Side-chain edits in an antibody Fv designed against a DUF3870 domain-containing protein

The target was a DUF3870 domain-containing protein from Clostridiaceae, possibly represented here by a single domain. Its site was a largely helical surface with adjoining strand residues, where hydrophobic side chains lay among charged ones.

Target sequence: MKRNKIFVSGYAKLPGGITATEVYTEIAMTAVLDRVTGKIYEIECTLVTNTAREYIKKLLAGRNIKDIDDMVKDIADNYFGIAKKAIIASLTNCYERYILITKSGNEDK

Starting Fv: VH: QVQLVQSGAEVKKPGASVKVSCKASGYTFTDHAMHWVRQAPGQGLEWMGYIDLEDDETKYAQNFQDRVTMTRDTSISTAYMELSRLRSDDTAVYYCARNRYPYEPPAGLEYWGQGTTVTVSS VL: DIVMSQSPSSLSASVGDRVTITCKSSQSIYDEGYGMNALAWYQQKPGKSPKLLIYWYAIRASGVPDRFSGSGSGTDFTLTISSLQPEDFATYYCQQWYDGSTFGQGTKLEIK

Structure prediction before any mutation:
């Protein structure tokens, strides 16, 4: 109760717009979030190179998962690697899971 | 900011084809799939299929598989739905629609065109 | 195709009422890859395009009032309007995104 840090993971399933039950991309976005405020304390993505992992970490850490639209825009505008789509989809999945997790907690009130 | 503007109403005879256009603006056209949904007068919503606007991949609902073709022209940010061998029960409003987030599988269609009325009558 | 069955087909209610609409799928629509149920809810008023209310079964779309909520699991899903407002009189649809897509037949909500 005093500590509201939670761990959330999100995954990418590409290509987008397809309702497929079989194929998953192996990119994970993992974050330590404040349950109440949505502050991102730590965030990391399973990218191959350290440069790519550190760039994403620096871009996102300290921000708020609730600001998903702004974070997605920043990645879309500034990340020009093969994994851009997977990074955006996995981050969006982190956001969606966060909303569902905190909605379940709020149902007790 | 996001807008989907569809072509005007059409009146067709049975056996003809209709091609409805959907011009997109306010976002990167190829980042999202385009879905098509129709609604017959007084009836519910019916999903027809989608096209992935980056690579042209399509998926059609079973009921339309052999009559529908979905295409796009990325140079003018326009998606198309063509329905052939029209019958009177194809009379409906036809909508284009897009999901919220780029590259994500659809979990809801947030942006909708205004609809295009297609009337099929003798 | 996955069949989406809504109930009731129609209902009458008064402003201020709590309203519950249910949607049942013919099979599980839980997407294991994303860890969420692939269900959306829409509101449609006569002559208008549908409006997304809820996606991923329980996430409210942008600009949708707090009185709208989604819940459920597996095959059984619920849209709840906690305190009905005059502008909520409309037809409501559920939609699955697990395998292709299909809509429920709709629920018409009328003012009493």

All structures and outcomes reported here were computed predictions, plausible but not verified by measurement. Binder residues carry the prefix H: (heavy chain) or L: (light chain), and target residues carry none. Numbering is sequential along each chain.

In the starting model, CDR-H3 lay against Ile68, Val72, Lys85, Ile88 and Thr92. CDR-L1 reached Lys13, Asn93 and Arg97, and joined CDR-L2 over Glu96 and Leu100. Each mutant was built on the best design so far, termed the incumbent, and compared with it.

(1) The first mutant carried leucine in place of L:Gly33, a CDR-L1 residue that only grazed Tyr11 and Arg97. When assessed, it was predicted to bind more strongly than the starting design, and it became the incumbent. The leucine packed against Tyr11, Ala12, Lys13 and Glu26, and its backbone hydrogen-bonded to Arg97. It probably helped by covering a strand surface that glycine, having no side chain, left exposed.

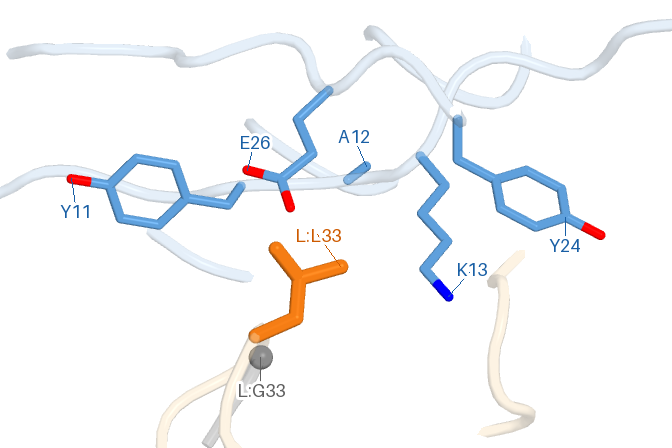
Leucine (orange) in place of L:Gly33 (gray), with target residues Tyr11, Ala12, Lys13, Tyr24 and Glu26 in blue. In every panel, a dashed line is a polar contact in that particular model; the description keeps to bonds found in a majority of the models.

(2) Asparagine was put in place of H:Tyr101 (CDR-H3) and leucine in place of L:Arg60 (CDR-L2). The tyrosine had hydrogen-bonded to Asp69 and rested on Val72 and Thr92, while the arginine had no lasting contact. The predicted binding verdict was unfavorable, and neither edit was kept. H:Asn101 merely brushed Thr92, L:Leu60 did not engage the target, and the salt bridge from H:Arg100 to Asp69 disappeared. Losing the ring's packing was the likelier cause in this setting.

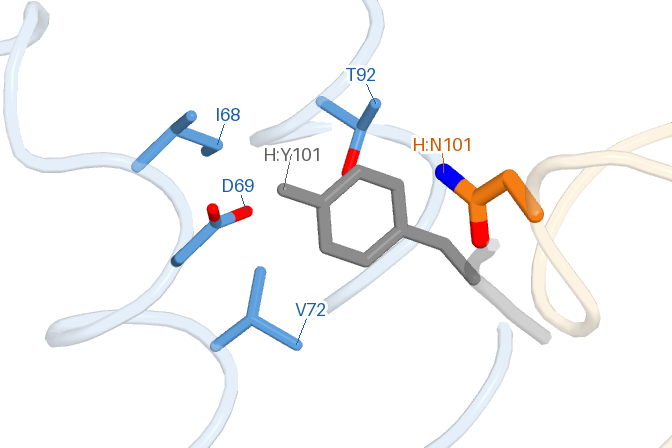
Asparagine in place of H:Tyr101, with Ile68, Asp69, Val72 and Thr92.

(3) This mutant had arginine in place of H:Glu54 (CDR-H2), phenylalanine in place of H:Tyr103 (CDR-H3) and glycine in place of L:Ala58 (CDR-L2). The old residues had, respectively, formed a salt bridge with Lys85, packed against Ala89, and grazed Leu100 and Lys103. Computed affinity went down, and the incumbent stood. H:Phe103 met Lys85 and Ile88 and the L:Gly58 backbone bonded to Lys103, but H:Arg54 found no partner. Reversing a charge near a target lysine may have outweighed those gains.

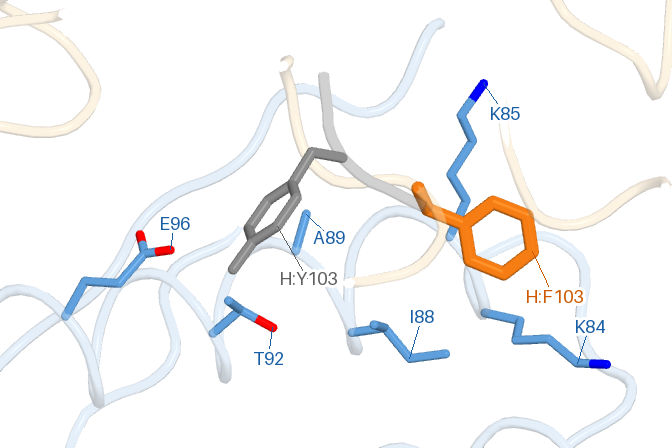
Phenylalanine in place of H:Tyr103, with target residues including Lys85, Ile88 and Ala89.

(4) Serine was introduced in place of H:Asp31 (CDR-H1), tryptophan in place of L:Tyr55 (framework) and lysine in place of L:Tyr57 (CDR-L2). The aspartate had paired with Lys84, L:Tyr55 had lain against Glu96, and L:Tyr57 had skimmed Leu100. Of the two designs, the better predicted binder was the incumbent, which was retained. L:Trp55 still covered Glu96, but neither the serine nor the lysine held a contact. An uncompensated loss of the salt bridge was one possible cause.

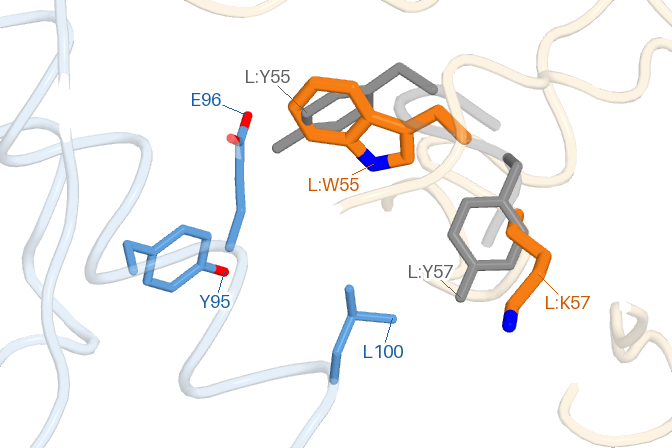
Tryptophan in place of L:Tyr55 and lysine in place of L:Tyr57, with Tyr95, Glu96 and Leu100.

(5) The edits were glutamine in place of L:Tyr34 (CDR-L1) and threonine in place of L:Ile59 (CDR-L2). The tyrosine had packed against Asn93, with backbone hydrogen bonds to Asn93 and Arg97, and the isoleucine had covered Glu96, Ile99 and Leu100. The modelled affinity trailed that of the incumbent by a wide margin, and the mutant was dropped. It could not be placed reliably on the target, so its contacts were unknown. Both edits removed nonpolar surface, and either could have been responsible.

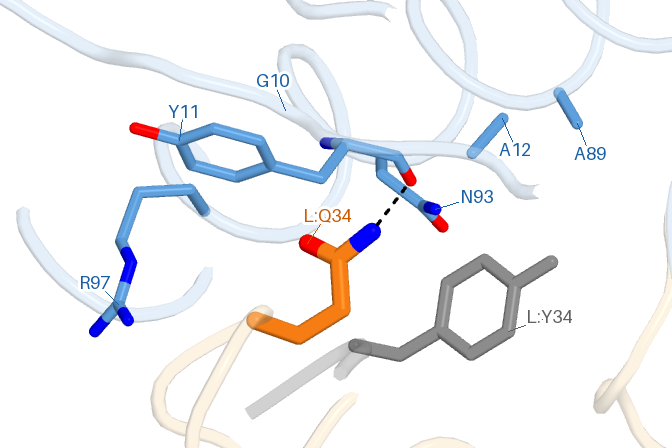
Glutamine in place of L:Tyr34, with target residues including Tyr11, Ala12, Asn93 and Arg97.

(6) Asparagine was tried in place of L:Trp56 (CDR-L2), which both packed against and hydrogen-bonded to Glu96. The edit seemed not to matter for predicted binding and was not adopted. Asparagine kept the hydrogen bond without the packing, suggesting that a small polar partner for Glu96 sufficed here.

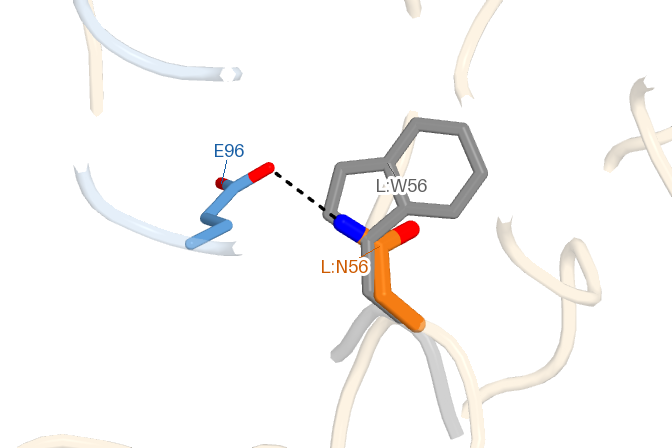
Asparagine in place of L:Trp56, with Glu96.

(7) This mutant combined tyrosine in place of H:Asp31, threonine in place of H:Asn99 (CDR-H3) and leucine in place of L:Arg60. Only the aspartate had held a steady contact, its salt bridge with Lys84. On assessment, the mutant was predicted to bind more strongly than the incumbent, and all three edits were carried forward. H:Tyr31 lay on Ala76 and hydrogen-bonded to the Ala76 backbone and to Asp77, whereas the other new residues made no persistent contact. A ring seated over a small helix residue was a plausible source of the gain, although that edit was not isolated.

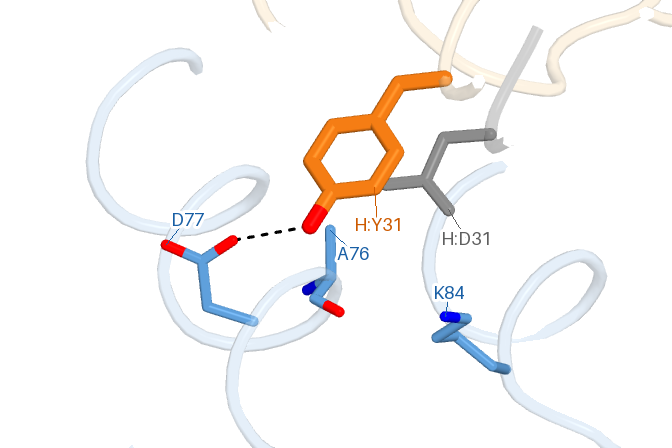
Tyrosine in place of H:Asp31, with Ala76, Asp77 and Lys84.

(8) Glutamine was put in place of H:Thr28 (CDR-H1), histidine in place of H:Glu104 (CDR-H3) and tyrosine in place of L:Ala58. In the incumbent, the threonine grazed Lys73, the glutamate sat near the like-charged Glu96, and the alanine backbone bonded to Lys103. For these edits the computed binding verdict was unfavorable, and none was kept. H:Gln28 had no partner, H:His104 brushed Ala89, and L:Tyr58 packed against Leu100 and Lys103 while bonding to the Leu100 backbone. However, H:Tyr101 lost Ile68 and L:Met36 lost Leu100, so the new contacts may have come at the expense of existing packing.

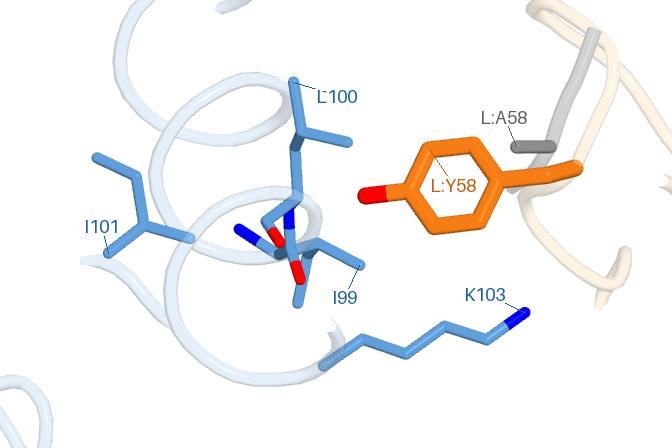
Tyrosine in place of L:Ala58, with Ile99, Leu100, Ile101 and Lys103.

(9) Phenylalanine was introduced in place of both H:Tyr31, which bonded to Ala76 and Asp77, and H:Tyr101, which now lay on Ile68, Thr92 and Tyr95. Predicted affinity was essentially flat, and the incumbent stayed. Both rings kept their packing, while the hydrogen bonds at H:31 were lost. The hydroxyls apparently added little, perhaps because bonds to the target only replaced bonds to water.

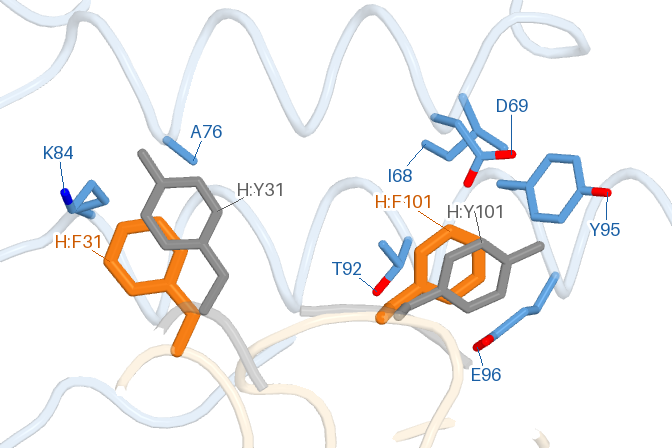
Phenylalanine in place of H:Tyr31 and H:Tyr101, with target residues including Ile68, Ala76, Thr92 and Tyr95.

(10) The edits were histidine in place of H:Tyr31, tryptophan in place of L:Leu33 and glutamine in place of L:Tyr34. The old residues had engaged, in turn, Ala76 and Asp77, the strand patch around Ala12, and Asn93 and Arg97. Between mutant and incumbent, the better modelled binder was by far the incumbent, which was kept. H:His31 retained only its packing, and L:Trp33 touched Lys13 and Glu26 but no longer Tyr11, Ala12 or Arg97. L:Gln34 added hydrogen bonds to Asn93 and the Tyr11 backbone. This glutamine had now accompanied two large losses, hinting that polar bonds could not replace the ring, though a poorly fitting tryptophan may have contributed.

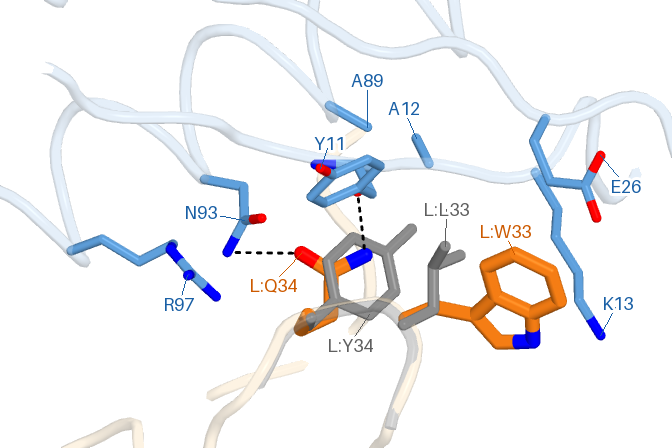
Tryptophan in place of L:Leu33 and glutamine in place of L:Tyr34, with target residues including Tyr11, Lys13, Glu26 and Asn93.

(11) This mutant had asparagine in place of H:Glu104, the acid near Glu96, and histidine in place of L:Met36 (CDR-L1), which lay across Glu96 and Leu100. Its expected affinity fell short of the incumbent's, and it was set aside. H:Asn104 packed against Thr92, and L:His36 against Glu96, Arg97 and Leu100. With a repulsion removed and packing preserved, the contacts did not explain the decline.

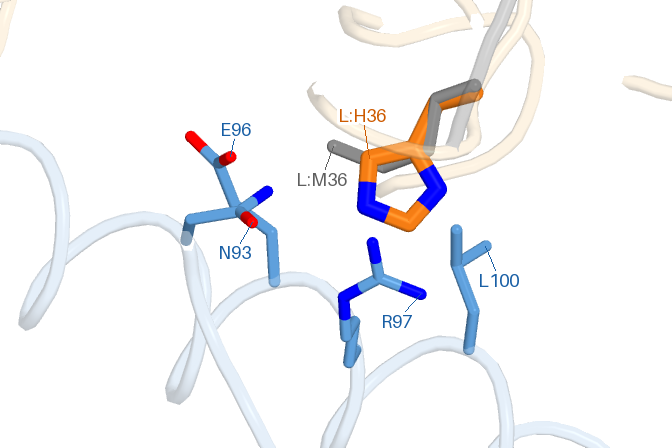
Histidine in place of L:Met36, with Asn93, Glu96, Arg97 and Leu100.

(12) Asparagine was put in place of both H:Asp52 (CDR-H2), a salt-bridge partner of Lys85, and H:Tyr101, which covered Ile68, Thr92 and Tyr95. The pair seemed to hurt predicted binding severely and was discarded. H:Asn52 scarcely reached Lys85, and H:Asn101 kept only Thr92. The likely cost was giving up a charge pair and ring packing together, with nothing gained in return.

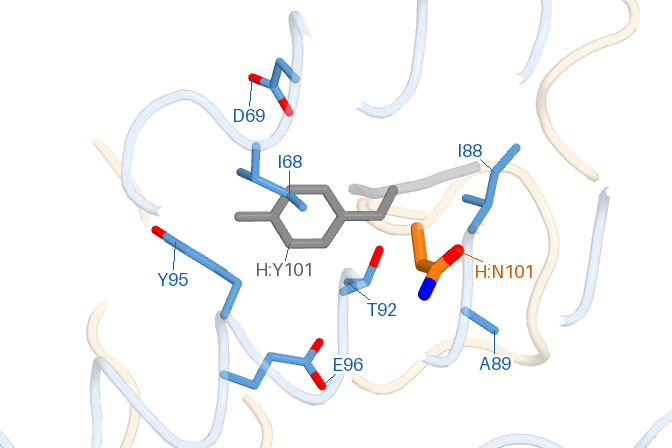
Asparagine in place of H:Tyr101, with target residues including Ile68, Thr92 and Tyr95.

(13) Tryptophan was tried in place of H:Tyr31, the partner of Ala76 and Asp77, with tyrosine in place of L:Ile59, which rested on Glu96, Ile99 and Leu100. The mutant was predicted to bind much less strongly than the incumbent and was not kept. H:Trp31 stayed on Ala76 without hydrogen bonds. L:Tyr59 kept the isoleucine's partners and bonded to the Glu96 backbone, but L:Met36 lost Leu100. Since mutant 9 had tolerated losing the H:31 hydrogen bonds, excess bulk at either position was the more plausible explanation.

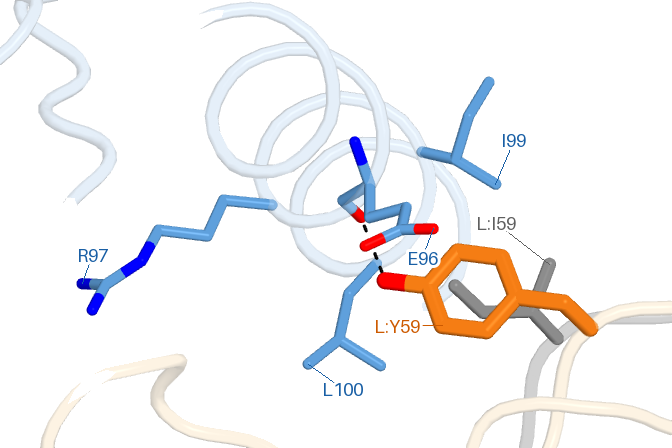
Tyrosine in place of L:Ile59, with Glu96, Arg97, Ile99 and Leu100.

(14) Aspartate was introduced in place of L:Gly35 (CDR-L1), which made only glancing contact with Arg97. The modelled binding verdict was neutral, and glycine was retained. The aspartate formed a salt bridge with Arg97, but the backbones of L:Leu33 and L:Tyr34 lost their hydrogen bonds to that residue. Gain and loss probably cancelled.

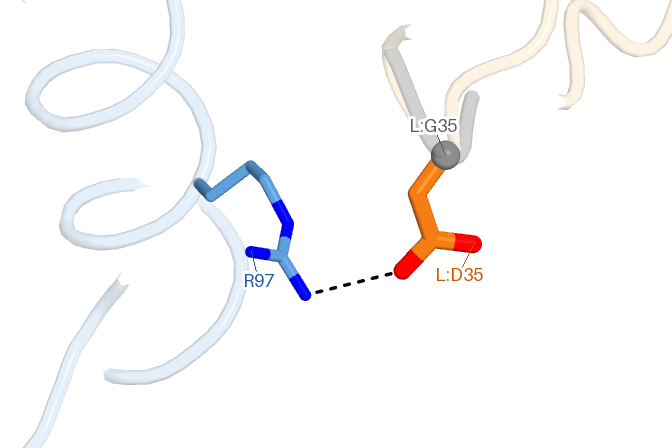
Aspartate in place of L:Gly35, with Arg97.

(15) The edits, adjacent in CDR-H3, were asparagine in place of H:Tyr101 and methionine in place of H:Pro102. The tyrosine had covered Ile68, Thr92 and Tyr95, and the proline had touched Val72. Predicted affinity went up, and the mutant became the incumbent. H:Met102 spanned Val72, Lys73 and Ile88, H:Asn101 hydrogen-bonded to Glu96, and H:Tyr103 bonded to Lys84. H:Glu104 no longer sat close to Glu96. Because the same asparagine had featured in the losses of mutants 2 and 12, the gain probably depended on methionine, which may have both filled a hydrophobic patch and freed the loop from proline's constraint.

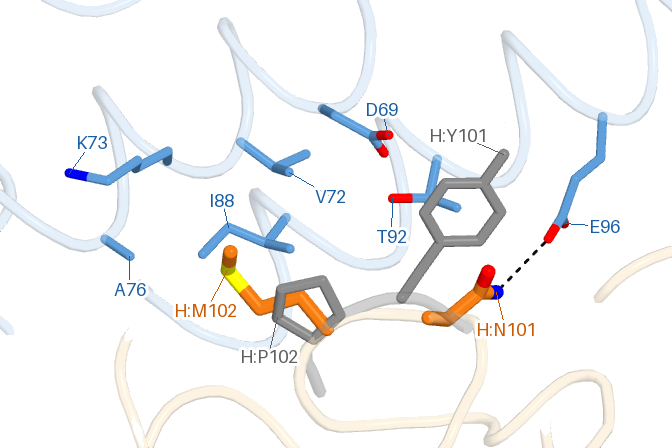
Asparagine in place of H:Tyr101 and methionine in place of H:Pro102, with target residues including Val72, Lys73, Ile88 and Glu96.

(16) This mutant carried lysine in place of H:Arg100 and leucine in place of H:Pro106, both in CDR-H3. The arginine had formed a salt bridge with Asp69, and the proline had no regular contact. Of mutant and incumbent, neither was clearly the better predicted binder, so the incumbent remained. Neither new residue engaged the target steadily, suggesting that the Asp69 salt bridge contributed little.

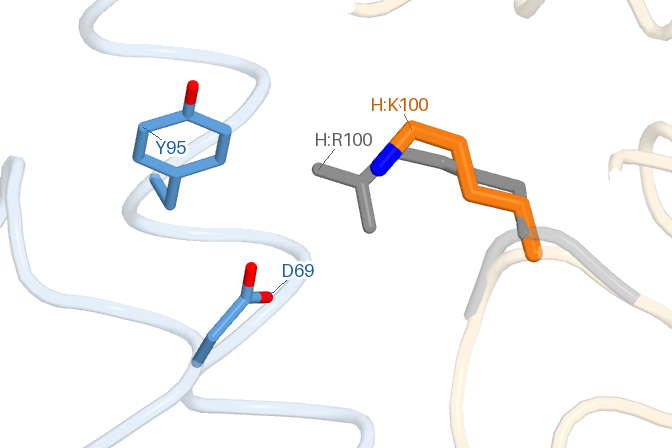
Lysine in place of H:Arg100, with Asp69 and Tyr95.

The best design overall was mutant 15, which had a confidently modelled interface and was predicted to bind far better than the start. It carried H:Tyr31, H:Thr99, H:Asn101, H:Met102, L:Leu33 and L:Leu60.

Final Fv: VH: QVQLVQSGAEVKKPGASVKVSCKASGYTFTYHAMHWVRQAPGQGLEWMGYIDLEDDETKYAQNFQDRVTMTRDTSISTAYMELSRLRSDDTAVYYCARTRNMYEPPAGLEYWGQGTTVTVSS VL: DIVMSQSPSSLSASVGDRVTITCKSSQSIYDELYGMNALAWYQQKPGKSPKLLIYWYAILASGVPDRFSGSGSGTDFTLTISSLQPEDFATYYCQQWYDGSTFGQGTKLEIK

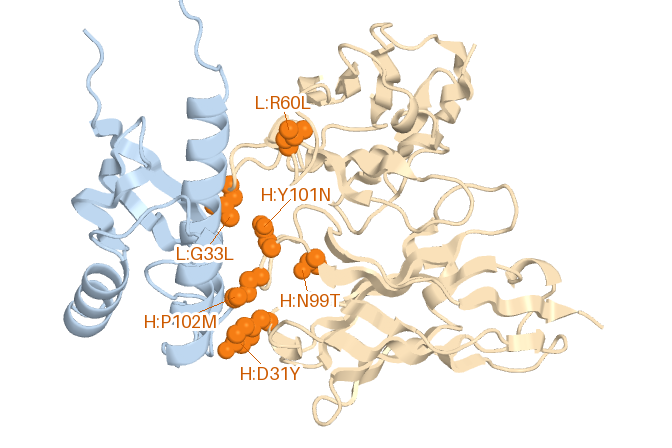
The final complex, with the target in pale blue, the binder in pale orange and side chains that differ from the start as orange spheres.

Taken together, the predictions favored well-fitted nonpolar packing. The clearest case, isolated by a single edit, was leucine at L:33 against the target's strands. Combined edits supported tyrosine or phenylalanine at H:31 over Ala76, and methionine at H:102 against Val72 and Ile88. Position H:101 suited an aromatic ring beside H:Pro102, and asparagine fared well there only beside H:Met102. The predictions also favored keeping tyrosine at L:34 against Asn93, medium-sized hydrophobic residues at L:36 and L:59 around Leu100, a hydrogen-bond donor at L:56 for Glu96, and acidic CDR-H2 residues facing Lys84 and Lys85.

The changes to avoid, each seen only alongside other edits, were neutralizing H:Asp52 or reversing the charge of H:Glu54, glutamine at L:34, threonine or tyrosine at L:59, and tryptophan at L:33 or H:31. Extra hydrogen bonds or salt bridges brought no predicted benefit in the mutants where light-chain edits gained them while existing contacts were lost.